A binder at this site on a glyoxalase/bleomycin resistance protein/dioxygenase from Bacillota faces a mixed surface: a strand with exposed backbone groups and both hydrophobic and polar side chains, flanked by a helix and a loop that carry acidic residues. The binder here is a nanobody, numbered sequentially along its chain. All structures and binding outcomes are computed predictions, not experimental measurements.

Target sequence: MKKSFYPVLMCNKIQEEANFFTDLFDFQEIFTSDWYISLKDNDGFEIAMIDSSHNTIPEQFRKQCEGIILNIEVDDVDTVYSRFMNKNHSLILLDIRNEDYGQRHFMIETPNKNLVDIIQLIQPSYENNKGNQELGENND

Starting nanobody: QVQLQESGGGLVQPGGSLRLSCAASGTISDILNLGWYRQAPGKERELVASINSEGLTAYAESVEGRFTISRDNVKNTLYLQMNSLKPEDTAMYYCRDNSRQSWGQGTQVTVSS

The two are predicted to dock like this:
């Protein structure tokens, strides 16, 4: 049985990366060192940062993390969006919008160039067009 | 809302020892992660040692084997025992609640003959 599952981001500046998660979300540093920081939130989700040059990483992998999307599903994406805009002036990579497949989201870049997709589930657009409105009750 | 206050700094000769204390105004046992940091003139503040609520510690390489971090949840106090002090340990030392990212006011440690 698994006891946990979480990403460990290889970062050049681990404290700056950790601060992104603790400032924008309710993550707290549960272990802190000069080469590794572990975070956990009130719901028990975990993420960690490791210095990308640390010798516990196999040599061919010692580089800044890339090629992933970190998905964070929240109850209210507009509240997170406002909080991000108030605290940071950094680049939004995909501005907040609704997707036909049932997500309202925006994408941002962390200080160590990791891609984060912040998502609220919504009704898919084809269901929104259907509604409970009476079809055929128009001026016919 | 926990306030942190450091004490125990001072002037000491190379090879000497000091024990720093960090008193918390609230309940330290609720603090998941505590640390000592230092800042030398003209340098950035750096982590010296940390200890979490489970007693797991971490040390900067430059102080490992010479410094010992500990916490006393009954006395609401964090400690840093510093042995075999060197001139390069001269700095302002800060206590931090790493969980809430709040800082104490600092205590000066000066190692010189």
């Amino acid at each position: 049985m698994k006891k946990s599952f979480y990403p460990v981001l290889m970062c050049n500046k681990i404290q700056e990366e950790a601060n992104f998660f603790t400032d924008l979300f309710d993550f707290q540093e549960i272990f802190t060192s000069d080469w590794y920081i572990s975070l956990k939130d009130n719901d028990g989700f975990e993420i960690a940062m490791i210095d990308s040059s640390h010798n516990t990483i196999p040599e061919q992998f010692r580089k800044q993390c890339e090629g992933i999307i970190l998905n964070i599903e929240v109850d209210d994406v507009d509240t997170v969006y406002s909080r991000f805009m108030n605290k940071n002036h950094s680049l939004i990579l995909l501005d907040i919008r609704n997707e036909d497949y049932g997500q309202r989201h925006f994408m941002i870049e962390t200080p160590n160039k990791n891609l984060v997709d912040i998502i609220q589930l919504i009704q898919p657009s084809y269901e929104n067009n259907k509604g409970n409105q009476e079809l055929g009750e128009n001026n016919d | 809302q926990v306030q942190l206050q450091e004490s125990g700094g001072g002037l000491v000769q190379p090879g000497g020892s000091l024990r720093l204390s960090c008193a918390a105004s609230g309940t330290i046992s609720d603090i998941l992660n505590l640390g000592w940091y230092r800042q030398a003139p003209g340098k950035e503040r750096e982590l010296v040692a940390s200890i979490n609520s489970e007693g797991l510690t971490a040390y900067a390489e430059s102080v490992e084997g010479r410094f010992t971090i500990s916490r006393d949840n009954v006395k609401n106090t964090l400690y840093l025992q510093m042995n075999s002090l060197k001139p390069e340990d001269t700095a302002m030392y800060y206590c931090r609640d790493n969980s809430r990212q709040s800082w104490g006011q600092g205590t000066q440690v000066t190692v010189s003959s």

The starting design, the first running best, meets target strand residues Glu29 to Thr32 mainly through CDR1 and CDR2. In CDR3, Arg96 forms a salt bridge with target Glu29, and Gln101 hydrogen-bonds to target helix residues Asn19 and Thr22.

## Variant 1

Leu32 to Thr in CDR1, with Ser50 to Gly and Leu56 to Thr in CDR2, sharply reduces predicted binding. Ser50 hydrogen-bonds to the backbone of target Thr32, and Leu56 rests against target Phe31. The variant cannot be placed reliably, perhaps because it removes both the hydroxyl and hydrophobic surface.

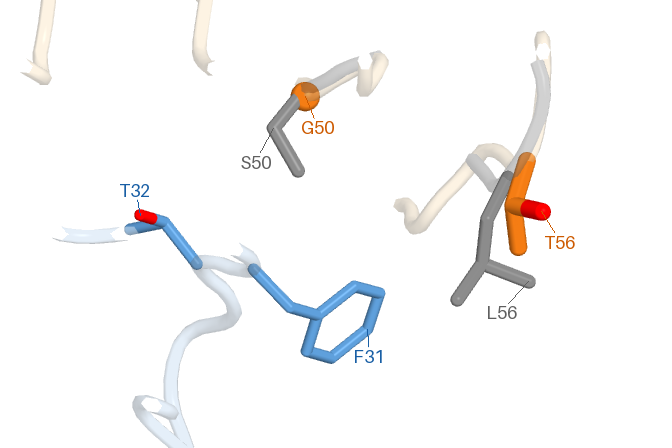
Leu56 to Thr and Ser50 to Gly, overlaid on the earlier pose near target Phe31 and Thr32, with old side chains gray, new ones orange and target residues blue. These views use one predicted model apiece and draw its polar contacts as dashes; only those that persist from model to model count as bonds in the text.

## Variant 2

The calculation strongly disfavors Asn33 to Lys in CDR1 with Arg96 to Met and Gln101 to Arg in CDR3. Asn33 hydrogen-bonds to target Thr32 and the Glu29 backbone, so all three substitutions replace polar contacts. No dependable pose emerges, and their effects cannot be separated.

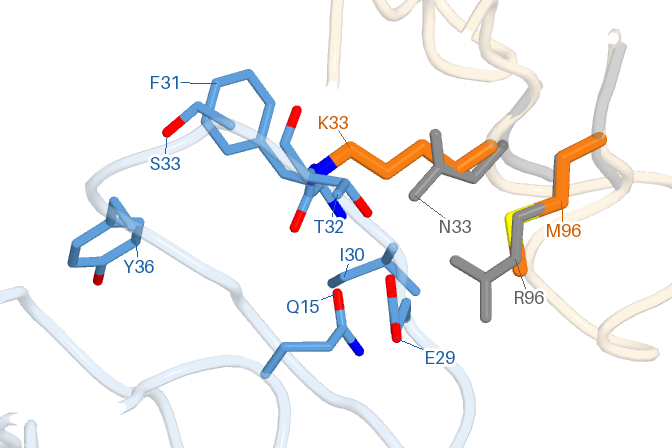
Asn33 to Lys and Arg96 to Met, overlaid on the earlier pose near target Gln15 and Glu29 to Ser33.

## Variant 3

Ser53 to Tyr in CDR2 and Arg100 to Gly in CDR3 improve predicted binding, and both are carried forward. Neither original residue contacts the target steadily. Tyr53 grazes target Ile30 and Gly100 stays clear, while the Arg96 salt bridge and Gln101's bond to target Asn19 disappear. These contacts do not explain the gain.

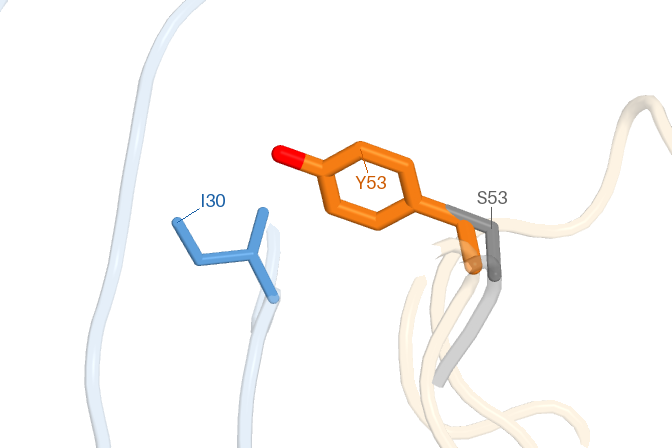
Ser53 to Tyr beside target Ile30.

## Variant 4

With Leu32 to Phe, Asn52 to Asp and Leu56 to Asn, the nanobody is predicted to bind far more weakly. Its placement becomes uncertain. Aspartate cannot donate a hydrogen bond to the target Ile30 backbone as CDR2's Asn52 can, and Asn56 offers target Phe31 a polar partner; either could contribute.

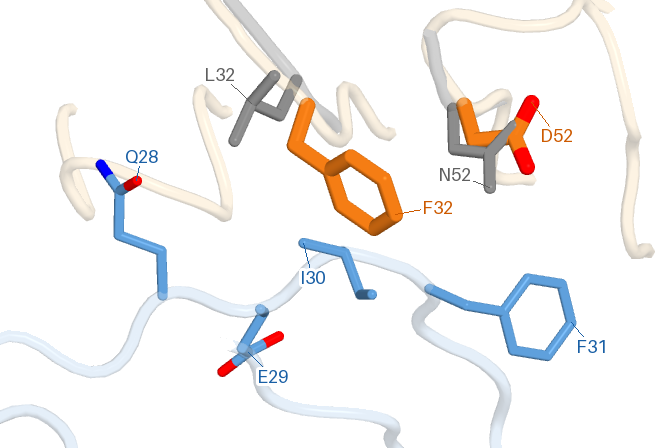
Leu32 to Phe and Asn52 to Asp, overlaid on the earlier pose near target Gln28 to Phe31.

## Variant 5

Tyr53 to Arg leaves predicted binding essentially unchanged, and Tyr53 stays. Arginine gives up the faint contact with target Ile30, suggesting that this contact is dispensable.

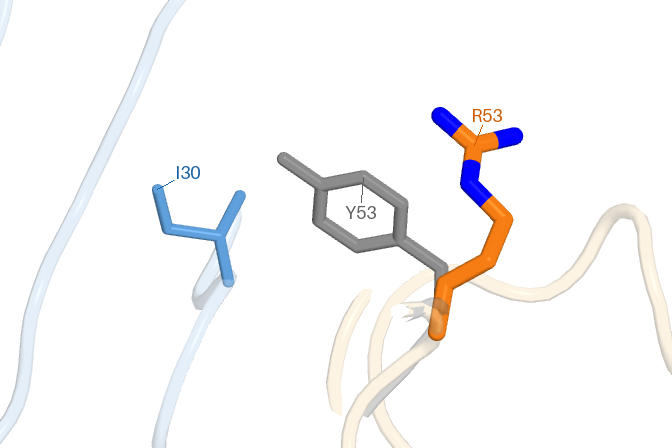
Tyr53 to Arg near target Ile30.

## Variant 6

Leu32 to Val, Thr57 to Asn in CDR2 and Asn98 to Asp in CDR3 make a much poorer predicted binder. Val32 settles against target Ile30, Asp98 bonds backbone to backbone with target Glu29, and the Arg96 salt bridge returns. However, Asn33 loses its bond to the target Glu29 backbone, and Gln101 its bond to target Thr22. An added negative charge near that glutamate may also be costly.

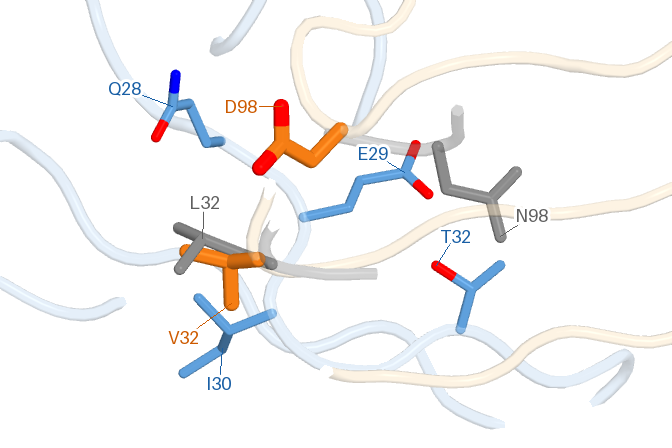
Asn98 to Asp and Leu32 to Val beside target Gln28, Glu29, Ile30 and Thr32.

## Variant 7

Asn33 to Arg together with Gln101 to Tyr greatly reduces predicted binding. Asn33 lies closely against target Glu29 to Thr32, and Gln101 bonds to target Thr22. Larger residues may not fit these positions, though the model gives no trustworthy pose to inspect.

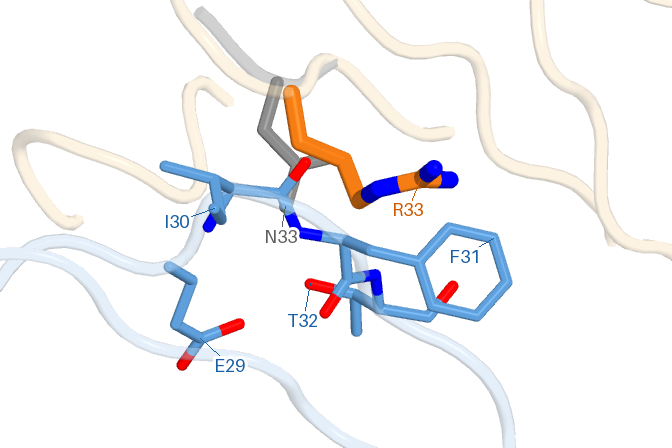
Asn33 to Arg, overlaid on the earlier pose near target Glu29 to Thr32.

## Variant 8

Arg96 to Glu is strongly disfavored by the calculation. Arg96 only brushes target Gln15 and Glu29 in the running best, yet the variant has no reliable placement. Repulsion between the new carboxylate and target Glu29 is a plausible cause.

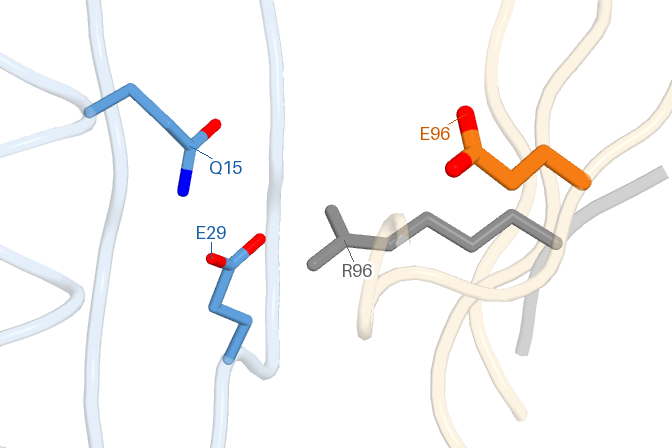
Arg96 to Glu near target Gln15 and Glu29.

## Variant 9

Asn33 to Ser is predicted to bind more tightly and becomes the running best. Serine keeps the hydrogen bond to target Thr32 and the packing against Ile30, but releases target Glu29 and Phe31. Meanwhile, binder Leu32 closes onto target Gln28 and Ile30, and Ser50 onto target Thr32. The smaller side chain may let its neighbors sit nearer the strand.

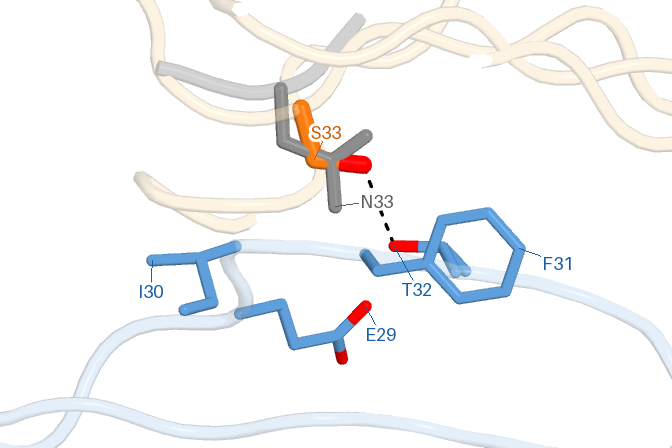
Asn33 to Ser beside target Glu29 to Thr32.

## Variant 10

Predicted binding drops steeply with Arg96 to Phe and Ser99 to His, both in CDR3. Ser99 hydrogen-bonds to the target Glu29 backbone in the running best. Two rings may be hard to accommodate near this acidic residue, but the resulting pose is too uncertain to tell.

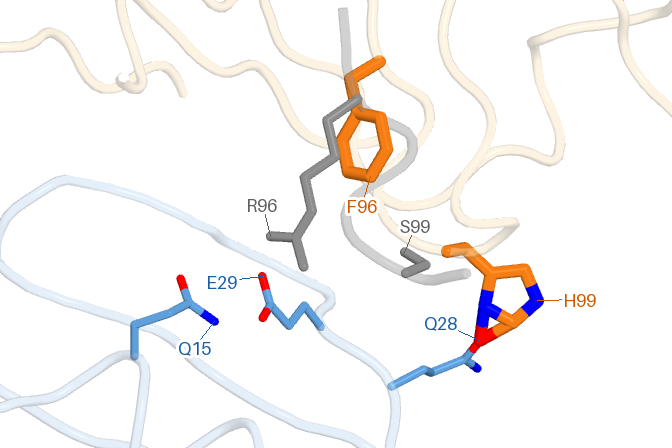
Ser99 to His and Arg96 to Phe near target Gln15, Gln28 and Glu29.

## Variant 11

Leu32 to Gly, Asn98 to Gly and Ser99 to Ala reduce predicted binding. The variant loses Leu32's packing, Asn98's hydrogen bond to target Thr32 and Ser99's bond to the target backbone. Gly98 and binder Ser33 form backbone bonds with target Glu29, and binder Ser29 and Ile31 gain contacts, but these apparently do not compensate.

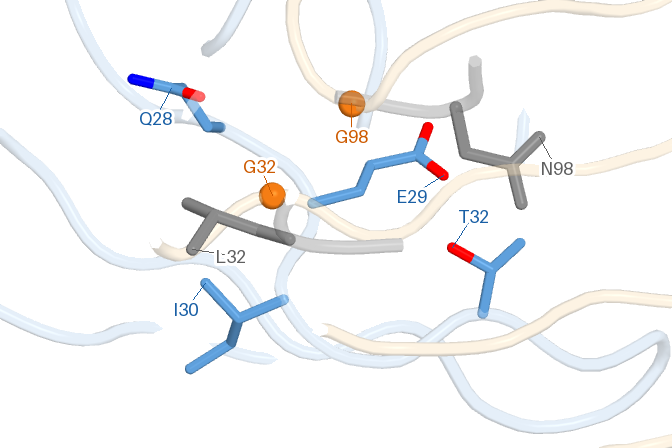
Asn98 to Gly and Leu32 to Gly beside target Gln28, Glu29, Ile30 and Thr32.

## Variant 12

Asn98 to Thr yields a far poorer predicted binder. Threonine still lies against target Glu29 but loses both packing and hydrogen bonding with target Thr32. Ser99's bond to the target backbone also breaks, although the Arg96 salt bridge reappears. The asparagine amide probably helps hold CDR3 against the strand, consistent with the loss of target Thr32 contact in the Asp98 and Gly98 variants.

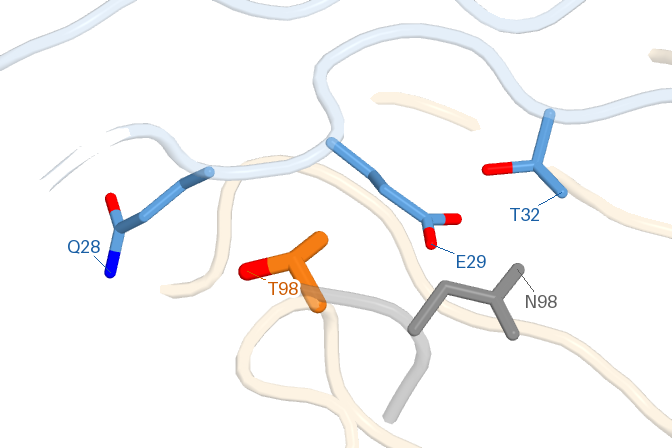
Asn98 to Thr beside target Gln28, Glu29 and Thr32.

## Variant 13

The calculation heavily disfavors Ser50 to Asn combined with Tyr53 to His. No credible pose results. Ser50 both packs against target Thr32 and bonds to its backbone, whereas Tyr53 is peripheral, so crowding at position 50 is a reasonable but untested explanation.

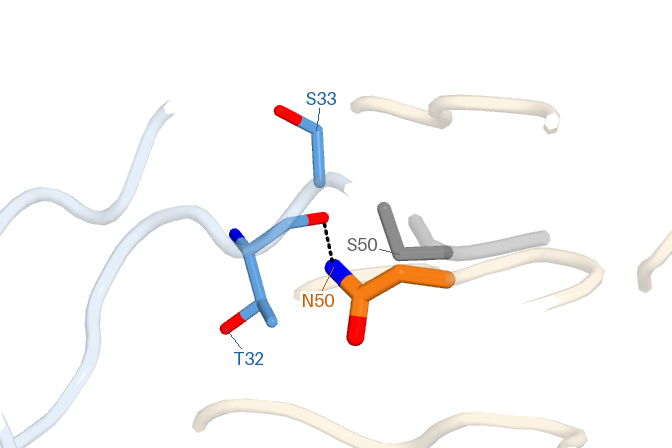
Ser50 to Asn near target Thr32 and Ser33.

## Variant 14

Tyr53 to Leu is predicted to bind more weakly. Leucine loses the light contact with target Ile30, and Arg96 regains its salt bridge. Because Arg53 loses the same contact without penalty, the contacts do not account for the decline.

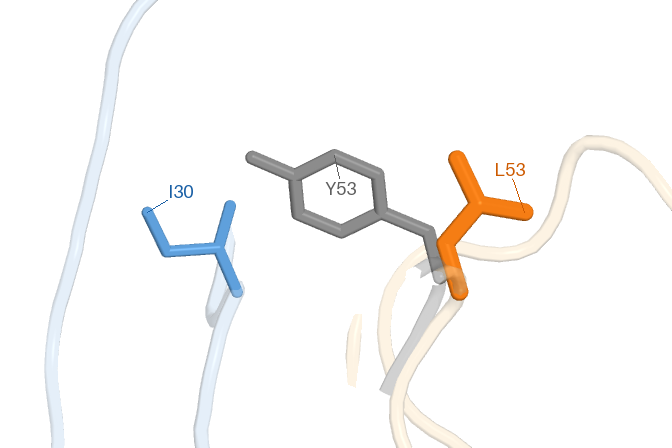
Tyr53 to Leu near target Ile30.

## Variant 15

Ser33 to Glu with Thr57 to Ala greatly reduces predicted binding. The model cannot settle on a placement. Thr57 only skims target Phe31, so the likelier cause is a long, acidic side chain replacing the serine that fits against target Ile30 and Thr32, near Glu29.

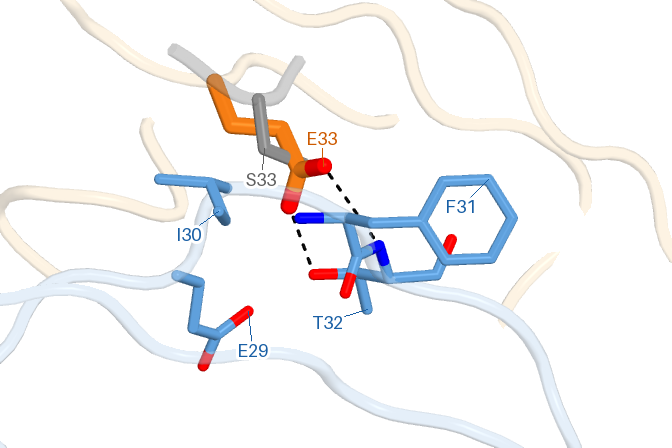
Ser33 to Glu near target Glu29 to Thr32.

## Variant 16

Ile28 to Met in CDR1 has no appreciable effect on predicted binding and is not kept. Neither side chain makes a lasting contact with the target.

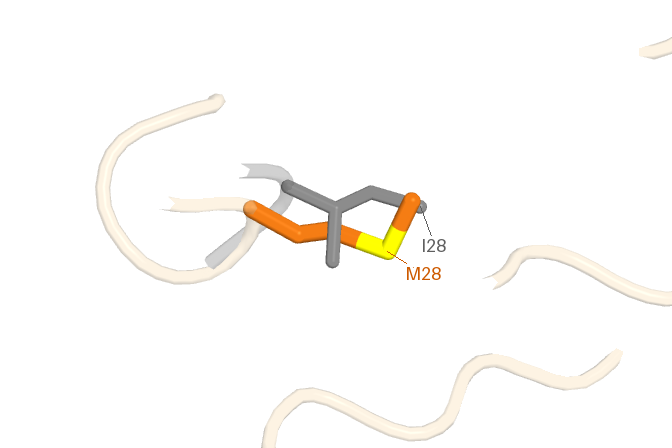
Ile28 to Met, with no target residue close enough to be drawn.

## Variant 17

Thr57 to Leu, Arg96 to Lys and Gln101 to Lys give a better predicted binder, and all three enter the running best. Lys101 keeps the hydrogen bond to target Thr22 and adds a salt bridge with target Asp23. Leu57 still only skims target Phe31, and Lys96 has no steady partner. The new charge pair may explain the gain, but no variant isolates it.

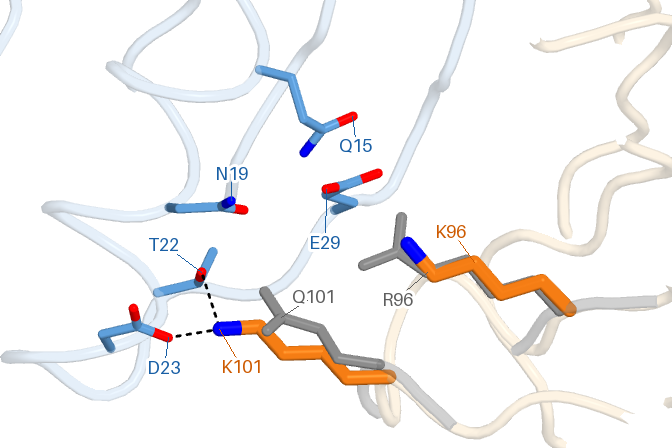
Gln101 to Lys and Arg96 to Lys near target Gln15, Asn19, Thr22, Asp23 and Glu29.

## Variant 18

Leu57 to Lys and Ala58 to Asn, both in CDR2, reduce predicted binding. Lys57 loses the marginal contact with target Phe31, while Asn58 packs against target Phe31 and Ser33 as alanine does. The contacts change little, but more polar groups may suit the aromatic ring less well.

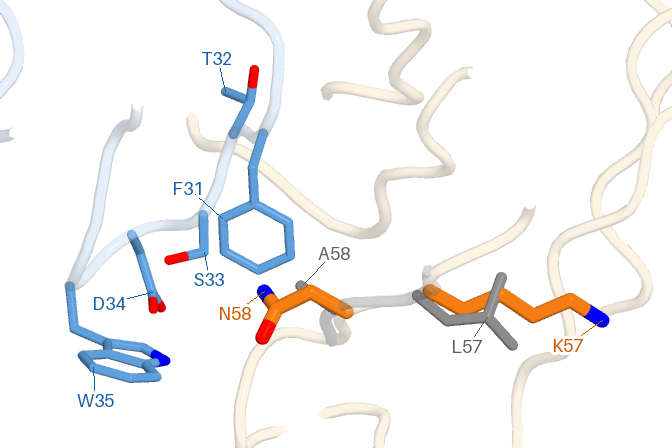
Ala58 to Asn and Leu57 to Lys near target Phe31 to Trp35.

## What the predictions favor

Variant 17 is the best design overall, carrying Ser33, Tyr53, Leu57, Lys96, Gly100 and Lys101. Its predicted binding is greatly improved over the start, although confidence in the modelled interface is only moderate.

Final nanobody: QVQLQESGGGLVQPGGSLRLSCAASGTISDILSLGWYRQAPGKERELVASINYEGLLAYAESVEGRFTISRDNVKNTLYLQMNSLKPEDTAMYYCKDNSGKSWGQGTQVTVSS

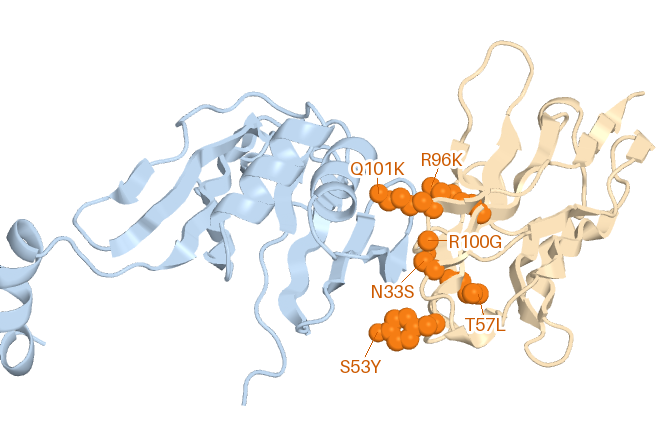
The final complex, with the target pale blue, the binder pale orange and side chains that differ from the start as orange spheres.

The predictions favor compact polar side chains along the target strand. Binder Ser33, Ser50 and Asn98 hydrogen-bond to target Thr32, while Asn52 and Ser99 bond to the backbone of target Ile30 and Glu29, respectively. Single substitutions support serine at 33 and asparagine at 98; the evidence for the other three comes from combined changes.

Hydrophobic packing surrounds these bonds: binder Leu32 and Tyr53 meet target Ile30, Leu56 and Ala58 meet target Phe31, and framework Leu47 lies against target Thr32 and Ser33. At the helix, the best design uses lysine at 101 to reach target Thr22 and Asp23.

The calculations argue against acidic residues near target Glu29, most clearly at binder position 96, and against threonine at 98 or leucine at 53. Less directly, they disfavor long side chains at 33 and polar replacements at 56 and 58. A salt bridge from position 96 to target Glu29 appears unnecessary, since it forms in several poorer predicted binders and is absent from the best.